# Designing a minibinder against ribosomal protein uL23

The target was large ribosomal subunit protein uL23 from Streptococcus pneumoniae serotype 4.

Target sequence: MNLYDVIKKPVITESSMAQLEAGKYVFEVDTRAHKLLIKQAVEAAFEGVKVANVNTINVKPKAKRVGRYTGFTNKTKKAIITLTADSKAIELFAAEAE

Starting binder sequence: SRLERFRQETFRAIRRIHRVARRVIDRRGPEGEYEALKALVDAILEVRKASSMREIMRIMRELMRELKRLLPDEELDRHLDEVERELERARQ

The predicted pose of the binder on its target:
Amino acid sequence: MNLYDVIKKPVITESSMAQLEAGKYVFEVDTRAHKLLIKQAVEAAFEGVKVANVNTINVKPKAKRVGRYTGFTNKTKKAIITLTADSKAIELFAAEAE
Amino acid sequence: SRLERFRQETFRAIRRIHRVARRVIDRRGPEGEYEALKALVDAILEVRKASSMREIMRIMRELMRELKRLLPDEELDRHLDEVERELERARQ
């Protein structure tokens, strides 16, 4: 798997914002990626970033409603990234992401 | 410490602001969502590093001004004004 296909997008929810308060970052990642690959991907994607720890969470599909129809969310995987003390901060949002 | 208690109260306030902003975005569509989420994230990271309650209030007032511009909404405006008053009282 290409290293640059591992990280999909930052996750911004109430729970992930609580992680940011502690200096931890949450990303949606490829469901096939293991912790070492995620660490490598993060360090490759963000210059000067050094990862101390990766925790992963598999998010099961959940029922959702669109108007009067009910369906399911896609299976996803989240990664919680803890940086070393000497690491640069991760820039989650580039100026006007493409 | 007094600064740390204020910082933690500010983090809770930012989470409440996010909940209201999410409702506004869900109601009106995704316009401004990216910039609003960026502003919220930037505020958390700046508050995390702030060295005084005065600096935290400056960060929060800037966040509120940006959110009023990005997500014009009467409910959000009232909530932001209430949060500012709550934080100012807590600072004093």

All structures and binding outcomes described here came from computation, and none was measured experimentally.

## Around the target's M17 and E21

The first candidate combined R15Y and K38F in the binder and was predicted to bind far more weakly than the starting design. R15, on helix 1, had rested against the target's E14 and formed a salt bridge with its E21, while K38, on helix 2, had lain against target F93. The new sequence could not be placed reliably on the target. Tyrosine cannot make that salt bridge, a plausible cause, although K38F may also have contributed.

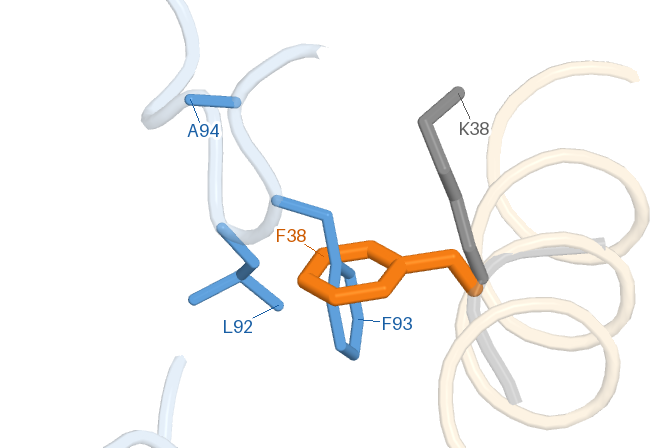
K38F overlaid on the earlier pose near target L92, F93 and A94, with the old side chain gray, the new one orange and target residues blue. Each close-up shows one of several predicted models, with close polar atoms joined by dashes; the text follows the consensus of the predictions, so the two can differ.

F11H with I44A gave a poorer predicted binder. Histidine at binder position 11 kept phenylalanine's contact with target E21. The binder's I44, however, had nestled against target M17, L20 and E21, whereas alanine only grazed M17. Lost hydrophobic packing was the likelier explanation.

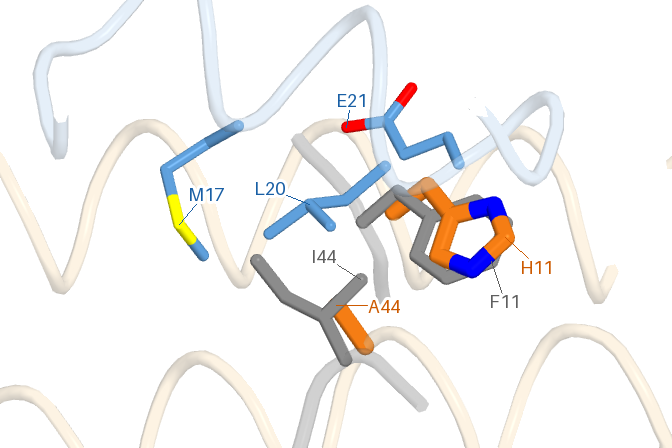
I44A and F11H with target M17, L20 and E21.

Paired instead with H79F, F11H was predicted to improve binding, and this candidate became the parent sequence for further substitutions. The binder's H11 again lay against target E21, and position 79, on helix 4, had no lasting contact with the target before or after. The contacts did not explain the gain, but the result pointed further toward I44A as the previous candidate's problem.

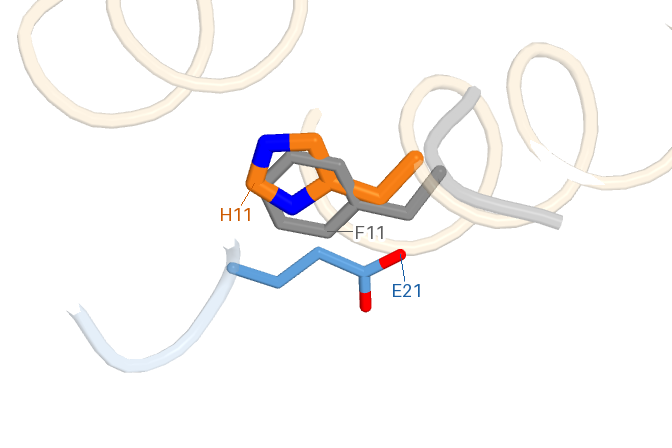
F11H beside target E21.

A candidate carrying H11K and L45M was expected to be a much weaker binder than the parent sequence. The binder's H11 had contacted target E21, and its L45 had only brushed target L20 and Y25. Lysine near a glutamate looked reasonable on paper, but no dependable binding arrangement emerged to show which substitution was responsible.

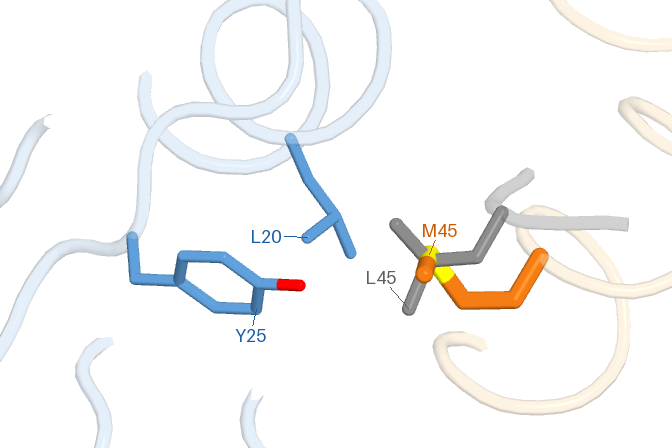
L45M near target L20 and Y25.

On its own, H18R was predicted to impair binding severely. The binder's histidine had sat against target M17, while arginine instead met target A18 and formed a salt bridge with E21. The new charge pair apparently did not make up for leaving the methionine, and it may have competed with the binder's R15 for the same glutamate.

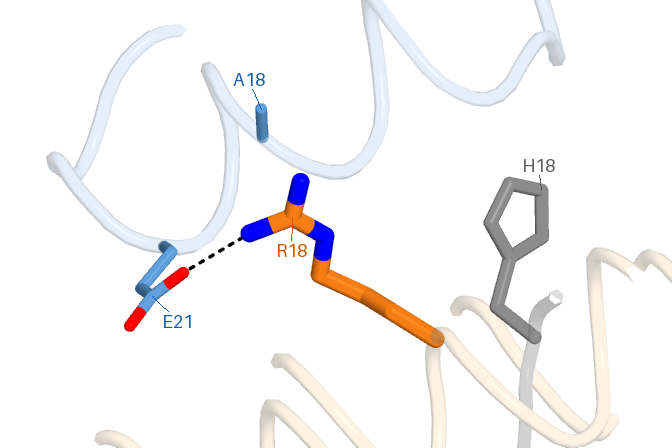
H18R with target A18 and E21, with the old binder superimposed on the new pose.

R15V together with L45K made a far poorer predicted binder, for which no convincing complex was found. Valine removed the charge that binder R15 had offered target E21, and lysine introduced a charge where binder L45 had skimmed target L20 and Y25. Either change could have been costly.

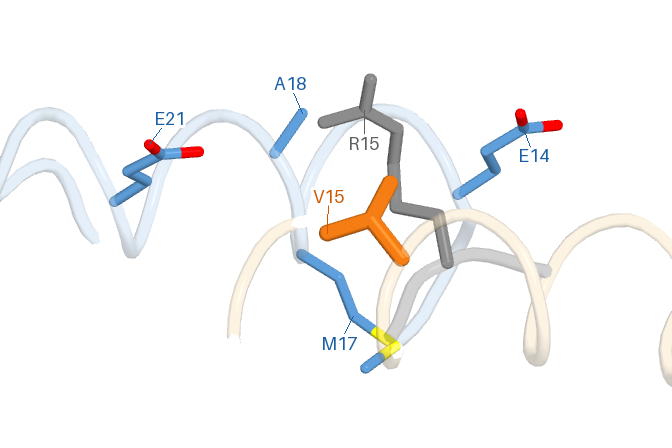
R15V among target E14, M17, A18 and E21.

## The target's C-terminal loop and helical glutamates

With H11F and Y34R, predicted binding was about the same, so the parent sequence was kept. The restored phenylalanine at binder position 11 still touched target E21. At binder position 34, arginine preserved tyrosine's contact with target F93 and added a salt bridge to E96. Exposed salt bridges often yield little because water already solvates both partners well, though the two substitutions might also have offset each other.

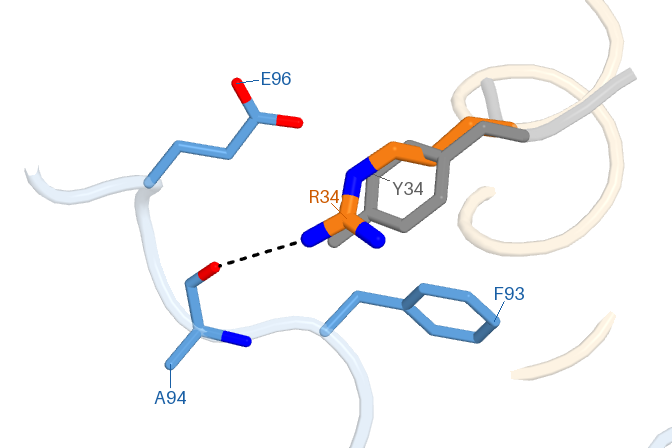
Y34R with target F93, A94 and E96.

The candidate with R15Y and R19H was predicted to bind far worse. In the parent sequence, R15 had formed a salt bridge with target E21, and R19 with target E14. Without these arginines, the binder had no well-defined placement. Tyrosine is neutral and histidine mostly so, which suggested that this acidic face of the target needed positive partners.

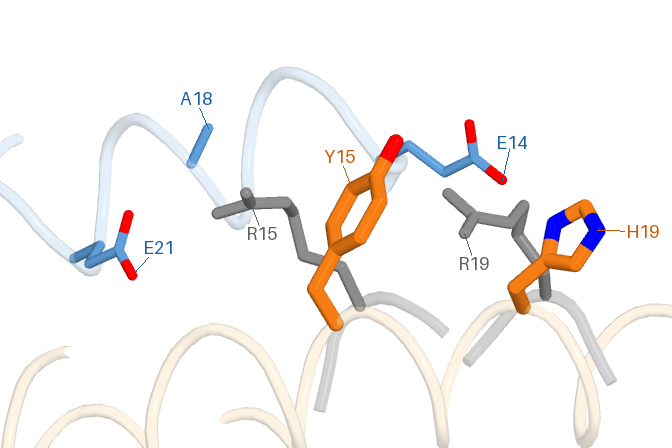
R15Y and R19H with target E14, A18 and E21.

Y34R returned alongside M53K, and this candidate was predicted to bind more tightly. Both substitutions were carried forward. The binder's R34 stayed against target F93, this time also donating a hydrogen bond to the backbone of A94. Binder position 53, on helix 3, made no consistent target contact as either residue. The hydrogen bond may have helped, but Y34R had also appeared in a candidate with no net gain, so it could not take sole credit.

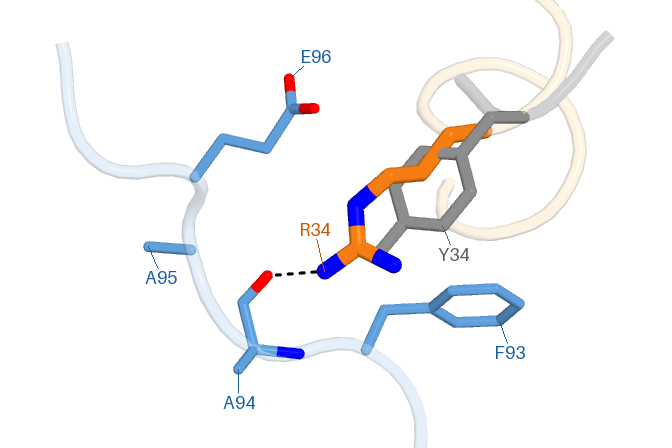
Y34R beside target F93, A94, A95 and E96.

## The target's surface from T13 to G23

Combining L45F and R48E was predicted to impair binding greatly and left the binder's position uncertain. Its R48 had hydrogen-bonded to the backbone of target E21 and A22 while lying against A22 and G23. Arginine suits the exposed carbonyl oxygens at the end of a helix, whereas a charged glutamate cannot donate hydrogen bonds to them. The bulkier ring at binder position 45 may have added to the trouble.

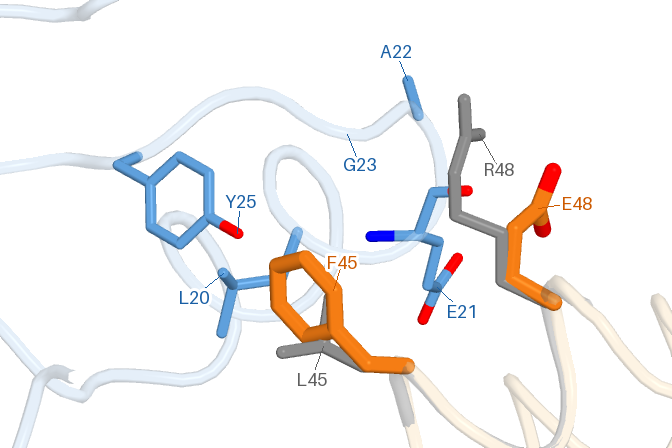
L45F and R48E overlaid on the earlier pose, with target L20, E21, A22, G23 and Y25.

H18F alone produced a better predicted binder and joined the parent sequence. The binder's histidine had contacted target T13 and M17, and phenylalanine kept both while also reaching E14. The gain came even though binder R34 lost its hydrogen bond to target A94. Taken with H18R, this suggested that position 18 suited a flat, nonpolar ring against the methionine better than a polar ring or a long charged chain.

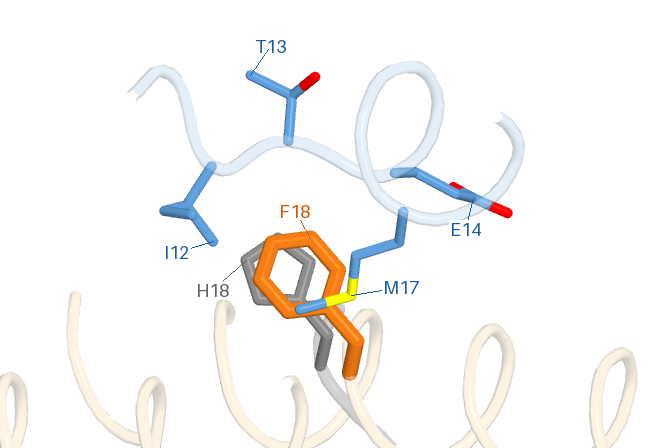
H18F with target I12, T13, E14 and M17.

## Binder helix 2 and its neighbors

A candidate with H11Y and K38M was predicted to bind much more weakly. Binder position 11 still met target E21, and position 38 still met target F93, but neighboring contacts shifted. Although the binder's V41 picked up target I12, its R34 and L37 both lost F93, and its L40 lost M17. The cost may therefore have come from a change in how helix 2 sat, which could not be assigned to either substitution.

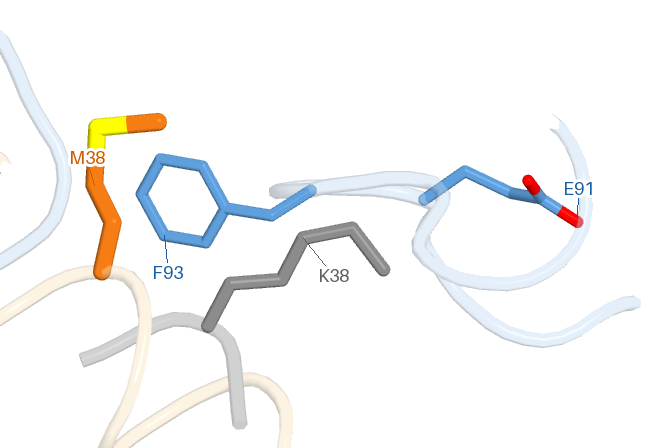
K38M near target E91 and F93.

H11R plus V41M was expected to yield a far weaker binder. Arginine at binder position 11 touched target E21 without forming a salt bridge. The binder's V41 had fitted against target L20 and F93, whereas methionine kept L20 and exchanged F93 for L92. Binder L45 gained contact with L20, but binder R15, L40 and R48 lost their packing against target E14, M17 and A22, respectively. The longer methionine may have wedged the surfaces apart, although H11R could not be excluded.

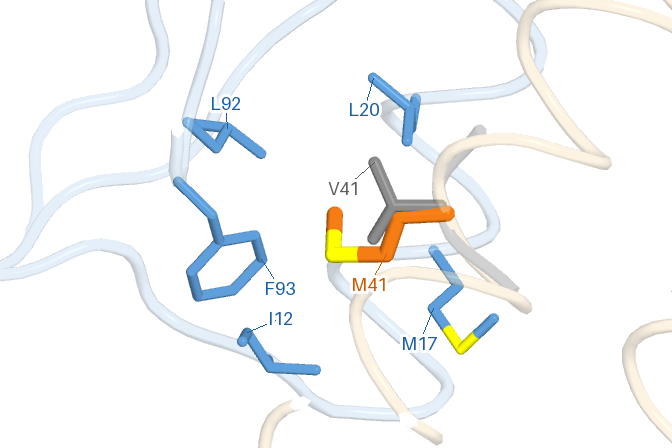
V41M among target I12, M17, L20, L92 and F93.

K68R left predicted binding essentially unchanged and was not kept. This substitution on binder helix 3 preserved the positive charge, and neither side chain engaged the target steadily.

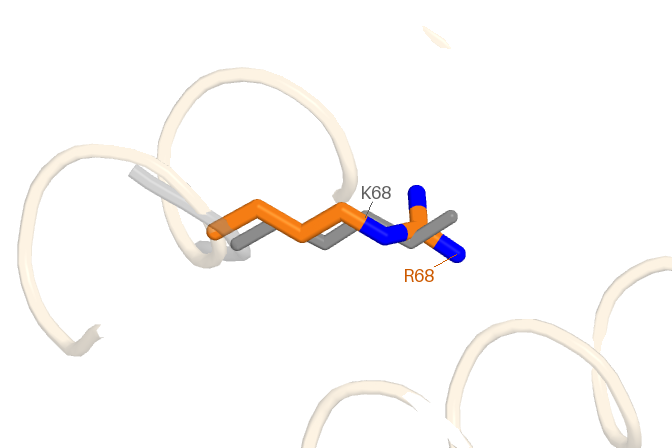
K68R, with no target residue near enough to be drawn.

The H11E and R48L candidate was a much poorer predicted binder, with no trustworthy model of the complex. Glutamate put a negative charge at a binder position that had faced target E21. Leucine could not replace the hydrogen bonds from binder R48 to the backbone of target E21 and A22. Charge repulsion and lost hydrogen bonding were both credible causes.

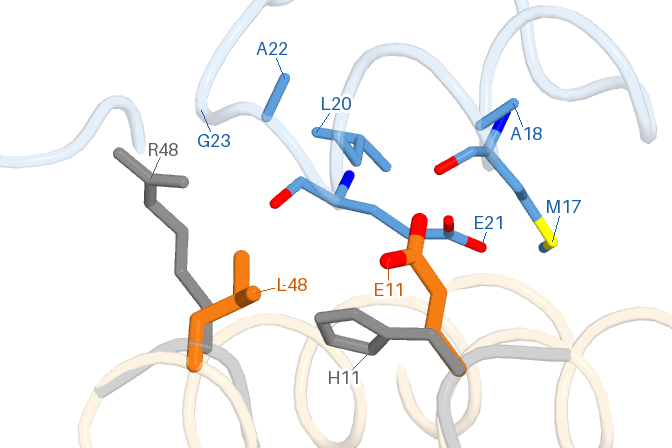
R48L and H11E overlaid on the earlier pose, with target M17, A18, L20, E21, A22 and G23.

With K38M and L40R, the binder was predicted to bind far worse, and its orientation on the target was unresolved. Its K38 had lain against target F93 and its L40 against target M17. Arginine may have been hard to accommodate at that nonpolar contact, but K38M had also featured in an earlier large loss, so both remained suspects.

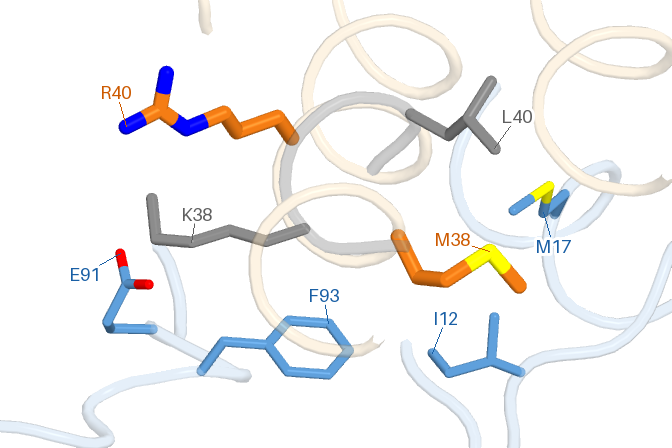
K38M and L40R overlaid on the earlier pose, with target I12, M17, E91 and F93.

## The whole interface

The best design carried F11H, H18F, Y34R, M53K and H79F. It was predicted to bind far more tightly than the starting design, and its interface was modelled with confidence.

Final binder sequence: SRLERFRQETHRAIRRIFRVARRVIDRRGPEGEREALKALVDAILEVRKASSKREIMRIMRELMRELKRLLPDEELDRFLDEVERELERARQ

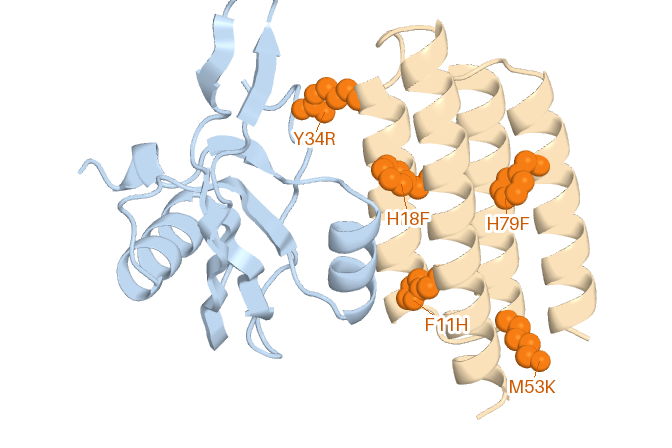
The final complex, with the target pale blue, the binder pale orange and side chains that differ from the start shown as orange spheres.

On binder helix 1, the predictions favored arginines at 15 and 19 to pair with target E21 and E14, and phenylalanine at 18 against target T13, E14 and M17. H18F was the only gain traced to a single substitution. Binder position 11 accepted histidine or phenylalanine, while candidates with lysine, arginine, tyrosine or glutamate there fared badly, always alongside another change.

On helix 2, they favored a nonpolar strip of L37, L40, V41 and I44 across target I12, M17, L20 and F93. The binder's R34 and K38 flanked this strip at F93, and its R48 donated hydrogen bonds to the target backbone at the other end. M53K and H79F came along without any clear role at the interface.

The clearest substitution to avoid was arginine at binder position 18. With the caution that the evidence came from paired substitutions, the predictions also disfavored removing the binder's arginines at 15, 19 or 48, shrinking I44, lengthening V41, putting a charge at 40, and replacing K38 or L45.